Tuning a nanobody against PqqD

The starting design was a 116-residue nanobody that lay against its target mainly through its CDR2 region. The target was coenzyme PQQ synthesis protein D (PqqD) from Synechococcales. All structures and binding effects here are computed estimates that would need confirming by experiment.

Target sequence: MSFQRLMTSSTKRFKQHHHAVCTELDGEVALFQSKTCDYLVLNETGSAIWKVLKAQPTLPEICKHLQDEYEVAPDECKLSVEAWLEAALEKNVIVVVDD

Starting nanobody: EVKLVESGGGLVQPGGSLRLSCAASGSIPNMKAVGWYRQTPGKQRDLVADIFAFDMLFYGDSVKGRFTISRDNTKNTVYLQMNSLKPEDTAVYYCYGRSKNGEKYWGQGTQVTVSS

Predicted structure:
């Protein structure tokens, strides 16, 4: 499923991949994908998105959380979260939840 | 059209360091990912490291802890700091970029040789 198709449906929910092992140090998340043995390092904002995924949110719900914690314009938040989700899907550290 | 030009390759002894640079020429649309691949003769290109949205940094298993990827947006340049180099790191290193539309851009490559 293409990322563009996913993003035209605001009801899609996202969750952490069960093979993505998480370690946190000083508020920043590092992920180890246990099947590929590759590593991802997230900055503060990316770590905040990652943690919210435990609630299996939609894109609008992720944006609302970030706007509550950070000073970010809604349009900029949407674009940034979309880019983050696309990258995380590509790196197999998150998955889409069935509607 | 986007052009990527690598520099900083060369010959170095085991345990040494090199810093690769990749300068982008021309207009760059919003890039989805920028980073580095490497290739040894007779093998496929391997992803070394790349940078995604929110500065999500990815490192392949063989280079984690030794290599650091970064970028300087004011210079339109991506860097790869390579420390504790091993003979196994000998390869041609390619700068790599991918646009939001899925278009892929490759540099010409720079040779890194780790040998005594």
């Amino acid at each position: 499923m293409s990322f563009q198709r996913l993003m035209t449906s605001s009801t899609k929910r996202f969750k952490q991949h069960h093979h993505a092992v998480c370690t946190e140090l000083d508020g920043e998340v590092a992920l180890f994908q246990s099947k590929t043995c590759d590593y991802l390092v997230l900055n503060e904002t990316g770590s905040a998105i990652w943690k919210v995924l435990k609630a299996q949110p939609t894109l609008p719900e992720i944006c609302k959380h970030l706007q509550d914690e950070y000073e970010v314009a809604p349009d900029e938040c949407k674009l940034s979260v979309e880019a983050w989700l696309e990258a995380a899907l590509e790196k197999n550290v998150i998955v889409v939840v069935d509607d | 059209e986007v052009k990527l030009v690598e520099s900083g390759g060369g010959l170095v002894q085991p345990g040494g360091s090199l810093r690769l640079s990749c300068a982008a020429s021309g207009s760059i649309p919003n890039m989805k990912a920028v980073g580095w691949y490497r290739q040894t003769p007779g093998k496929q290109r391997d992803l070394v490291a790349d940078i995604f949205a929110f500065d999500m940094l990815f490192y392949g298993d063989s280079v984690k802890g030794r290599f650091t990827i970064s970028r300087d947006n004011t210079k339109n340049t991506v860097y790869l700091q390579m420390n504790s180099l091993k003979p196994e790191d000998t390869a041609v290193y390619y700068c790599y970029g991918r646009s939001k539309n899925g278009e892929k851009y490759w540099g010409q490559g720079t040779q890194v040789t780790v040998s005594s």

Residues are numbered sequentially along each chain, without an antibody numbering scheme. The binder's L57 and Y59 made backbone hydrogen bonds to V41 and Y39 on a target strand. Binder F52, F54, M56 and F58 packed against that strand or the neighboring helices, while binder K32, D50 and R98 formed salt bridges with helical residues. A script chose the substitutions, making each trial on the running best.

The first trial, F to L at position 58, was predicted to impair binding. This CDR2 phenylalanine had rested against the target's D38, L40 and K91, and the leucine variant had no reliable pose. Leucine is also hydrophobic, so the missing ingredient may have been the ring's broad, flat face.

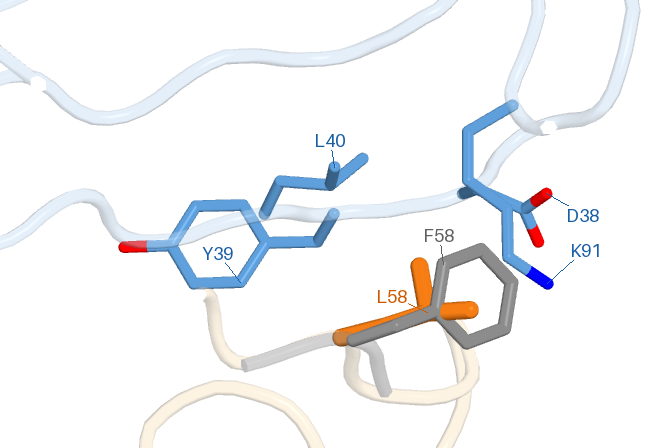
F to L at position 58 near target D38, Y39, L40 and K91, with the old side chain gray, the new one orange and target residues blue. In every panel, a dashed line is a polar contact in that particular model; the text follows the consensus of the predictions, so the two can differ.

After L to I at position 57, the binder showed a computed loss in affinity relative to the running best. L57 had paired with target V41 through its backbone, and the variant could not be placed with confidence. Isoleucine can make the same backbone bond, so the contacts did not explain the loss.

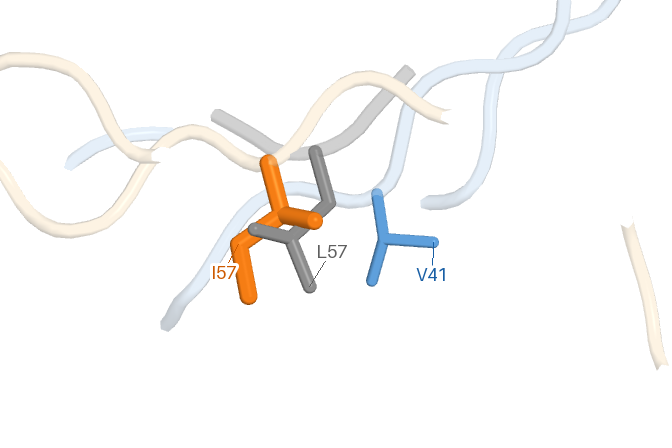
L to I at position 57, beside target V41.

What Y to N at position 59 did to predicted binding was weaken it. The tyrosine's backbone had bonded to target Y39, whereas the variant's placement was uncertain. Asparagine favors extended strands less than tyrosine does, which may have loosened that pairing.

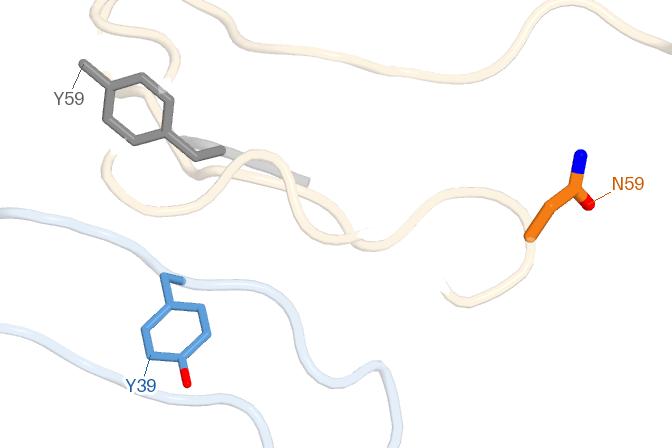
Y to N at position 59, overlaid on the earlier design's pose, with target Y39.

The mutant with F to R at position 58 was expected to bind far less avidly than the running best. No dependable pose emerged. Arginine might seem a partner for target D38, but the phenylalanine had also touched hydrophobic L40 and positive K91, both plausibly poor neighbors for a positive charge.

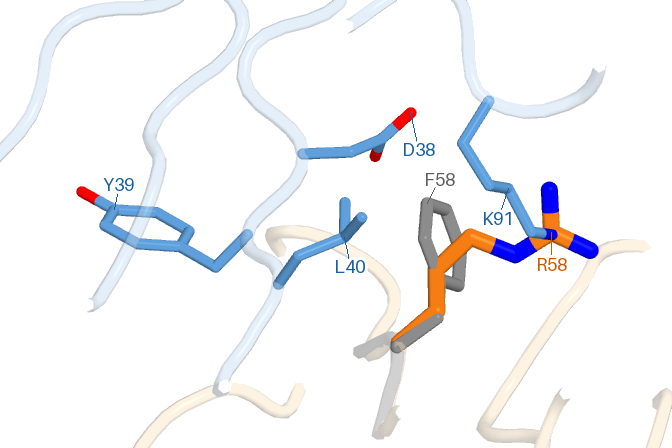
F to R at position 58, overlaid on the earlier design's pose, with target D38, Y39, L40 and K91.

Predicted binding with M to I at position 56 worsened sharply. This CDR2 methionine had nestled between the target's L40 and L42 on the strand and W84, A87 and A88 on a helix. The variant lacked a trustworthy pose, perhaps because a shorter, branched side chain could not follow the same path.

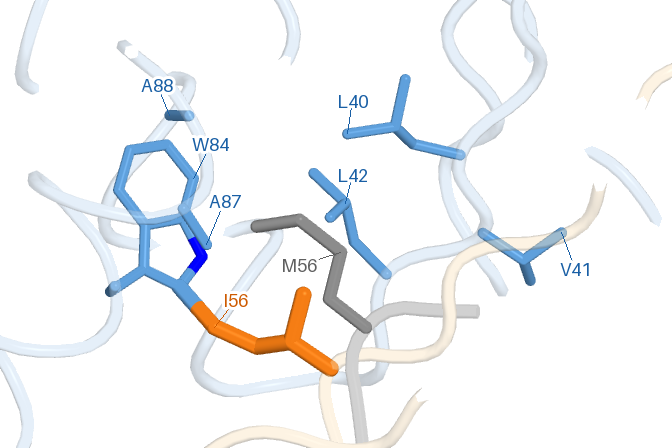
M to I at position 56, among target L40, L42, W84, A87 and A88.

My read on F to W at position 54 together with M to K at position 56 was a large predicted loss in affinity. F54 had packed against target T45, I49, S80 and W84, its backbone bonding to N43. With no credible pose, either the larger ring or a charge in methionine's hydrophobic site could have been responsible.

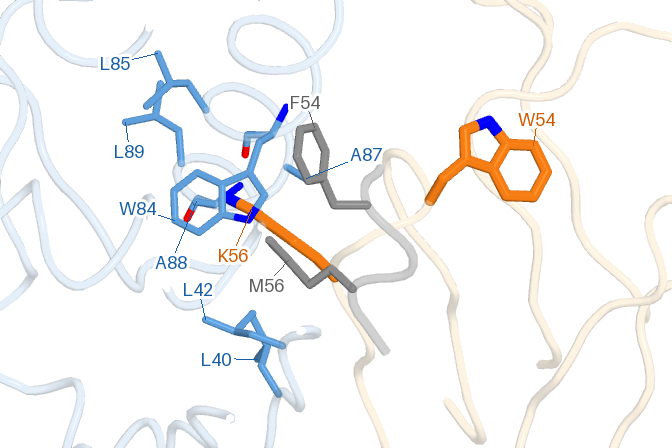
F to W at position 54 and M to K at position 56, overlaid on the earlier design's pose, with target L40, L42, W84 and A88.

R to K at position 98 was worth a look, because it improved predicted binding, and it became the running best. In CDR3, the arginine had formed a salt bridge with target E90, while the lysine only grazed E86 and E90. Binder K32 and F52 also lost contact with E90, but binder A53 gained packing on target W84, and F54 on V81. The benefit may have come from CDR2 settling differently against the helix.

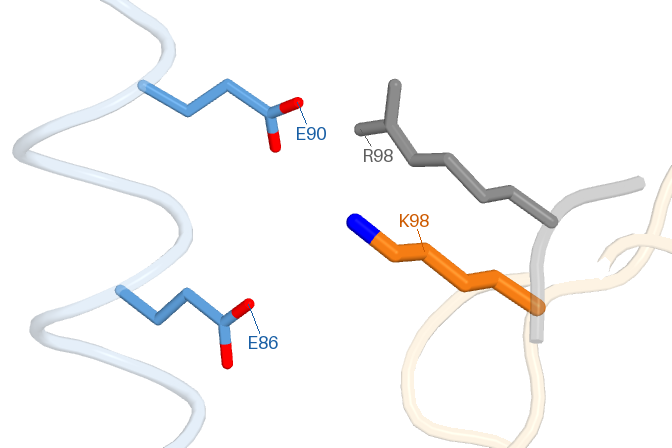
R to K at position 98, near target E86 and E90.

After M to F at position 56, the K98 design showed a steep fall in computed affinity. Methionine's contacts between strand and helix gave way to an uncertain placement. Since isoleucine had also fared badly, this site seemed to need a slender, flexible shape as well as hydrophobicity.

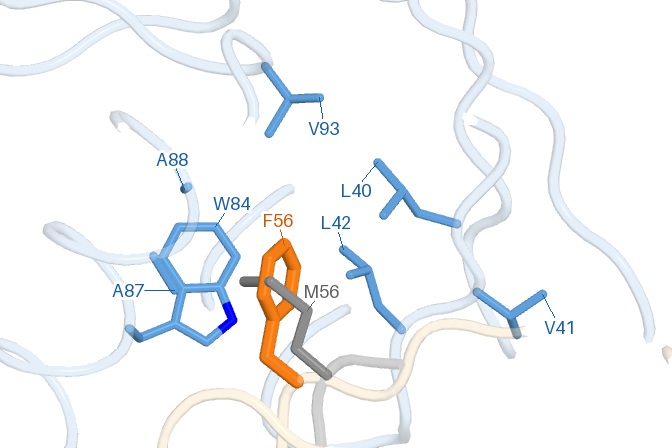
M to F at position 56, among target L40, L42, W84, A87 and A88.

What F to I at position 54 plus F to Y at position 58 did to predicted binding was weaken it greatly. F54 had by now been touching target T45, I49, L66, S80, V81 and W84, while F58 lay over D38, L40 and K91. The variant had no reliable pose, and this trial alone could not separate the two substitutions.

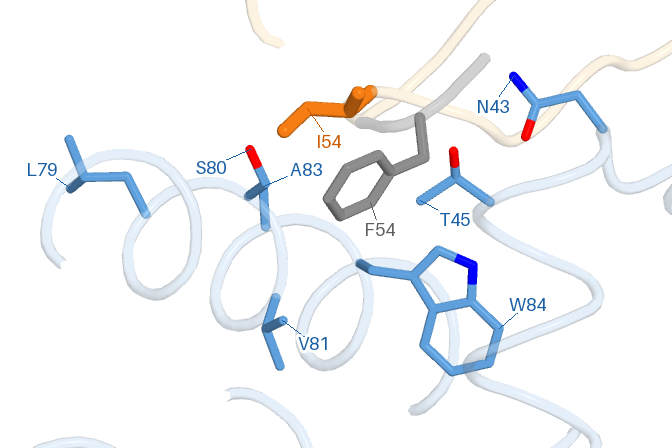
F to I at position 54, from the trial that included F to Y at position 58, near target N43, T45, S80, V81 and W84.

The mutant with only F to I at position 54 was expected to bind far less avidly than the running best. It too could not be placed confidently, so this substitution was enough to account for the preceding loss. Isoleucine probably could not fill the space between the target helices that the ring had occupied.

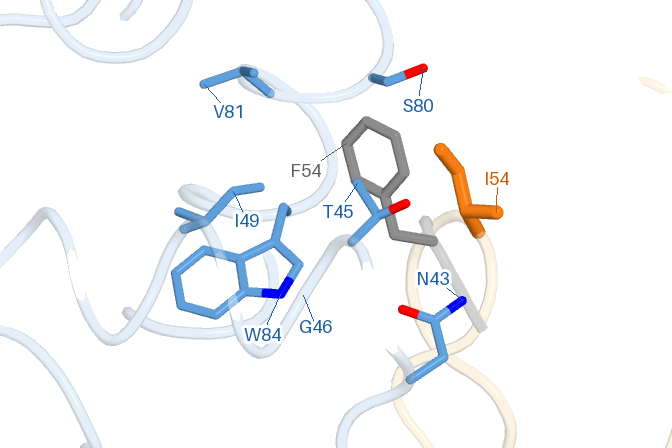
F to I at position 54, near target T45, I49, S80, V81 and W84.

Modelled binding with D to S at position 55 worsened greatly. This CDR2 aspartate had only brushed target V41 and N43, yet the serine variant had no convincing pose. Such light contacts did not explain so large an effect.

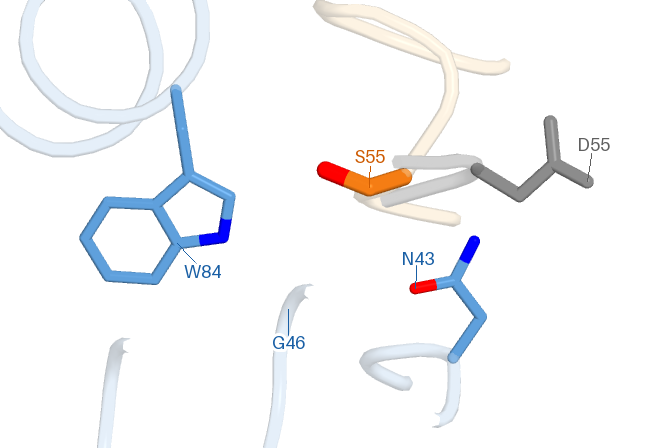
D to S at position 55, with target N43, G46 and W84.

My read on D to E at position 55 was probably no real difference in predicted affinity. The longer glutamate packed against target N43, and the binder's G65 gained a backbone hydrogen bond to target Y39. The added contacts brought no clear advantage, and aspartate stayed.

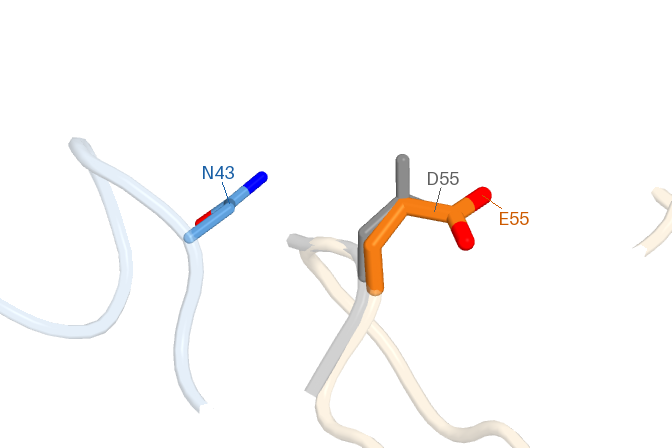
D to E at position 55, beside target N43.

D to G at position 55 was predicted to impair binding severely. Removing the lightly touching side chain left the binder's placement in doubt. With glutamate tolerated but serine and glycine costly, the acidic group seemed to matter, possibly by supporting the turn between F54 and M56.

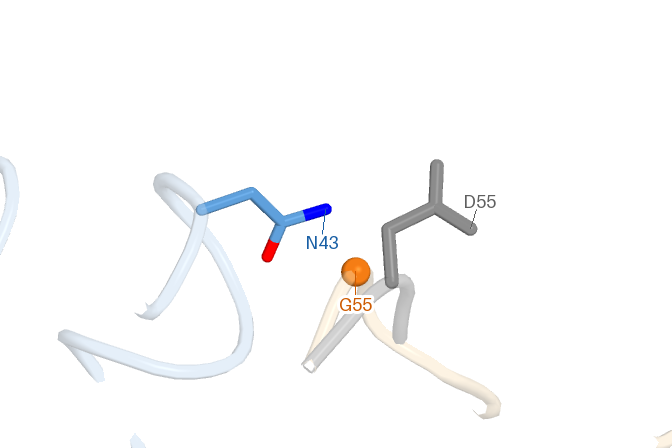
D to G at position 55, beside target N43.

After F to G at position 52 and F to Y at position 58, the binder showed a computed gain in affinity, and both were carried forward. Glycine gave up F52's packing on target A87 and K91. Tyrosine kept the contacts with target D38, L40 and K91 and added a hydrogen bond to D38, while binder K32 gained packing on target A83. The new bond or the freed space could have helped, but neither substitution was tested alone.

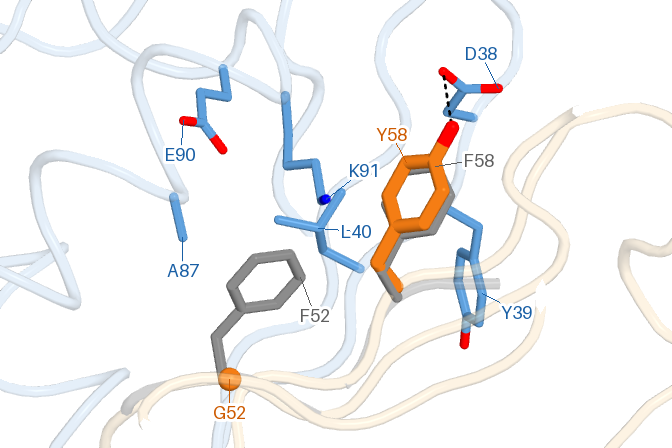
F to G at position 52 and F to Y at position 58, with target D38, L40, A87, E90 and K91.

What M to F at position 56 did to predicted binding in this new background was weaken it drastically. Once more, no firm pose replaced methionine's fit against target L40, L42 and W84. Removing the ring at position 52 had apparently not made room for one here.

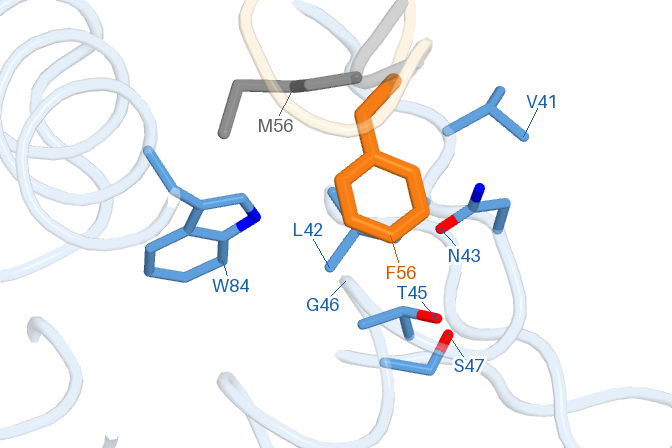
M to F at position 56, overlaid on the earlier design's pose, with target V41, L42, N43 and W84.

The mutant with D to G at position 50 was expected to bind much less avidly than the running best. The aspartate, at the start of CDR2, had formed a salt bridge with target K91, and the variant had no dependable pose. Glycine removed that charge partner and may also have loosened the binder's own strand.

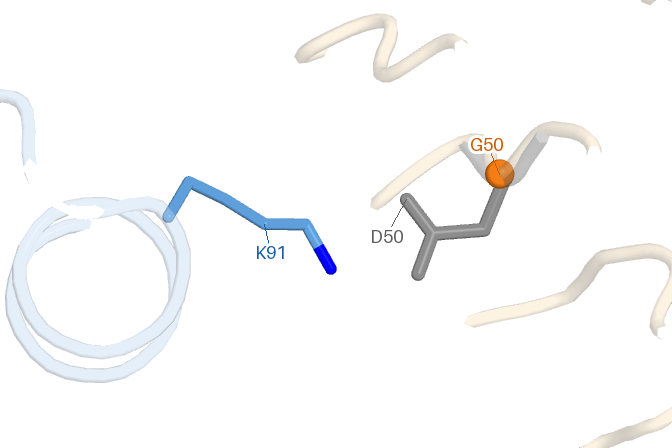
D to G at position 50, overlaid on the earlier design's pose, with target K91.

Predicted binding with F to Y at position 54 and M to I at position 56 worsened sharply. Both original side chains had packed around target W84, and the variant could not be placed reliably. A hydroxyl might suit the largely hydrophobic site at 54 poorly, but isoleucine at 56 had already been costly alone, so tyrosine's effect remained unknown.

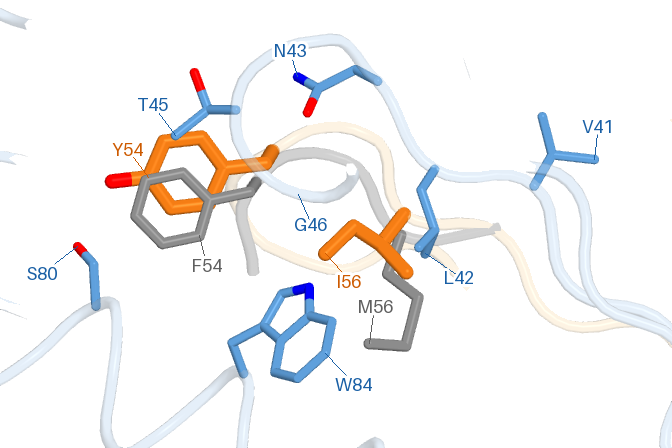
F to Y at position 54 and M to I at position 56, overlaid on the earlier design's pose, with target L42, N43, T45, S80 and W84.

My read on Y to N at position 58 was a large predicted loss in affinity. The tyrosine had hydrogen-bonded to target D38 and covered L40 and K91, whereas the variant's pose was unresolved. Asparagine can donate hydrogen bonds but lacks the reach and flat surface. Alongside leucine and arginine, it suggested that this position needed an aromatic ring.

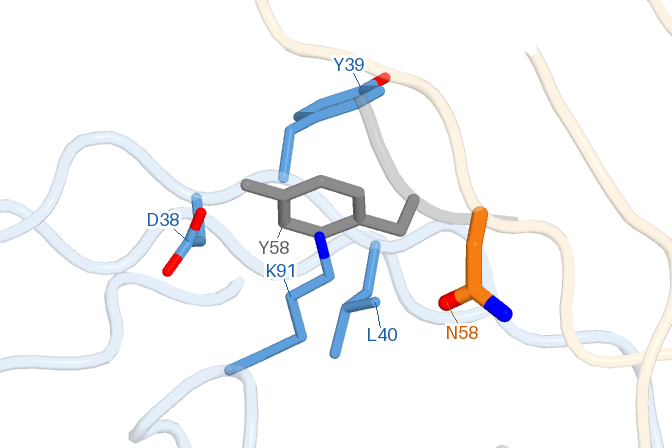
Y to N at position 58, near target D38, Y39, L40 and K91.

K to Y at position 104 was worth a look, because it improved predicted binding, and it was kept. Neither side chain at this CDR3 position touched the target steadily, so the contacts offered no explanation. An indirect effect on the loop's shape was possible.

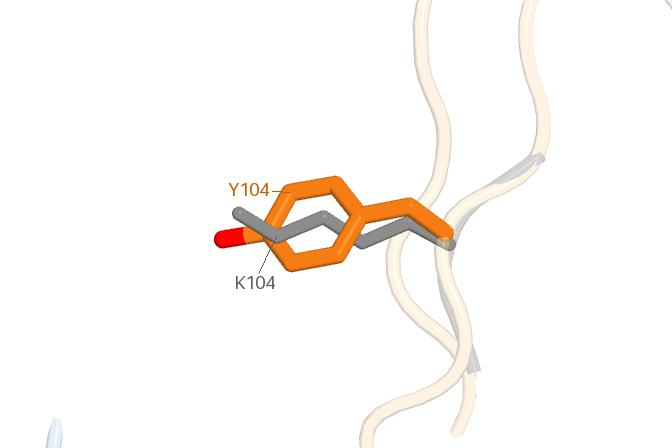
K to Y at position 104, with no target residue close enough to draw.

That design was the overall best, with far better predicted binding than the start and a confidently modelled interface. It carried G52, Y58, K98 and Y104, and its K98 now formed salt bridges with both target E86 and E90.

Final nanobody: EVKLVESGGGLVQPGGSLRLSCAASGSIPNMKAVGWYRQTPGKQRDLVADIGAFDMLYYGDSVKGRFTISRDNTKNTVYLQMNSLKPEDTAVYYCYGKSKNGEYYWGQGTQVTVSS

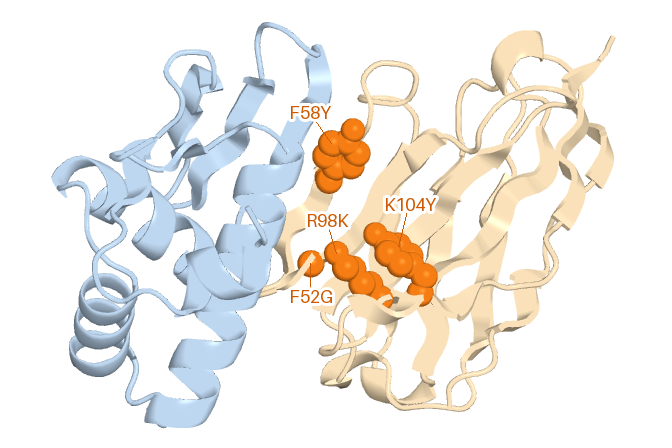
The final complex, with the target pale blue, the binder pale orange and side chains that differ from the start as orange spheres.

For this target, the predictions favor a CDR2 that pairs with the strand at Y39 and V41, keeping binder L57 and Y59, and sets hydrophobic side chains on either side of target W84. They favor phenylalanine at binder position 54, flexible methionine at 56 and an aromatic ring at 58, where tyrosine can also bond to target D38. Among charges, they favor binder D50 opposite target K91, an acidic residue at 55, and lysines at 32 and 98 facing the E86 and E90 patch. The ring at 52 appeared dispensable, at least alongside Y58, and tyrosine at 104 was favored for unclear reasons. The predictions argue against branched or ring-shaped replacements at 56, isoleucine at 54 or 57, asparagine at 59, giving up the ring at 58, and removing the acid at 50 or 55.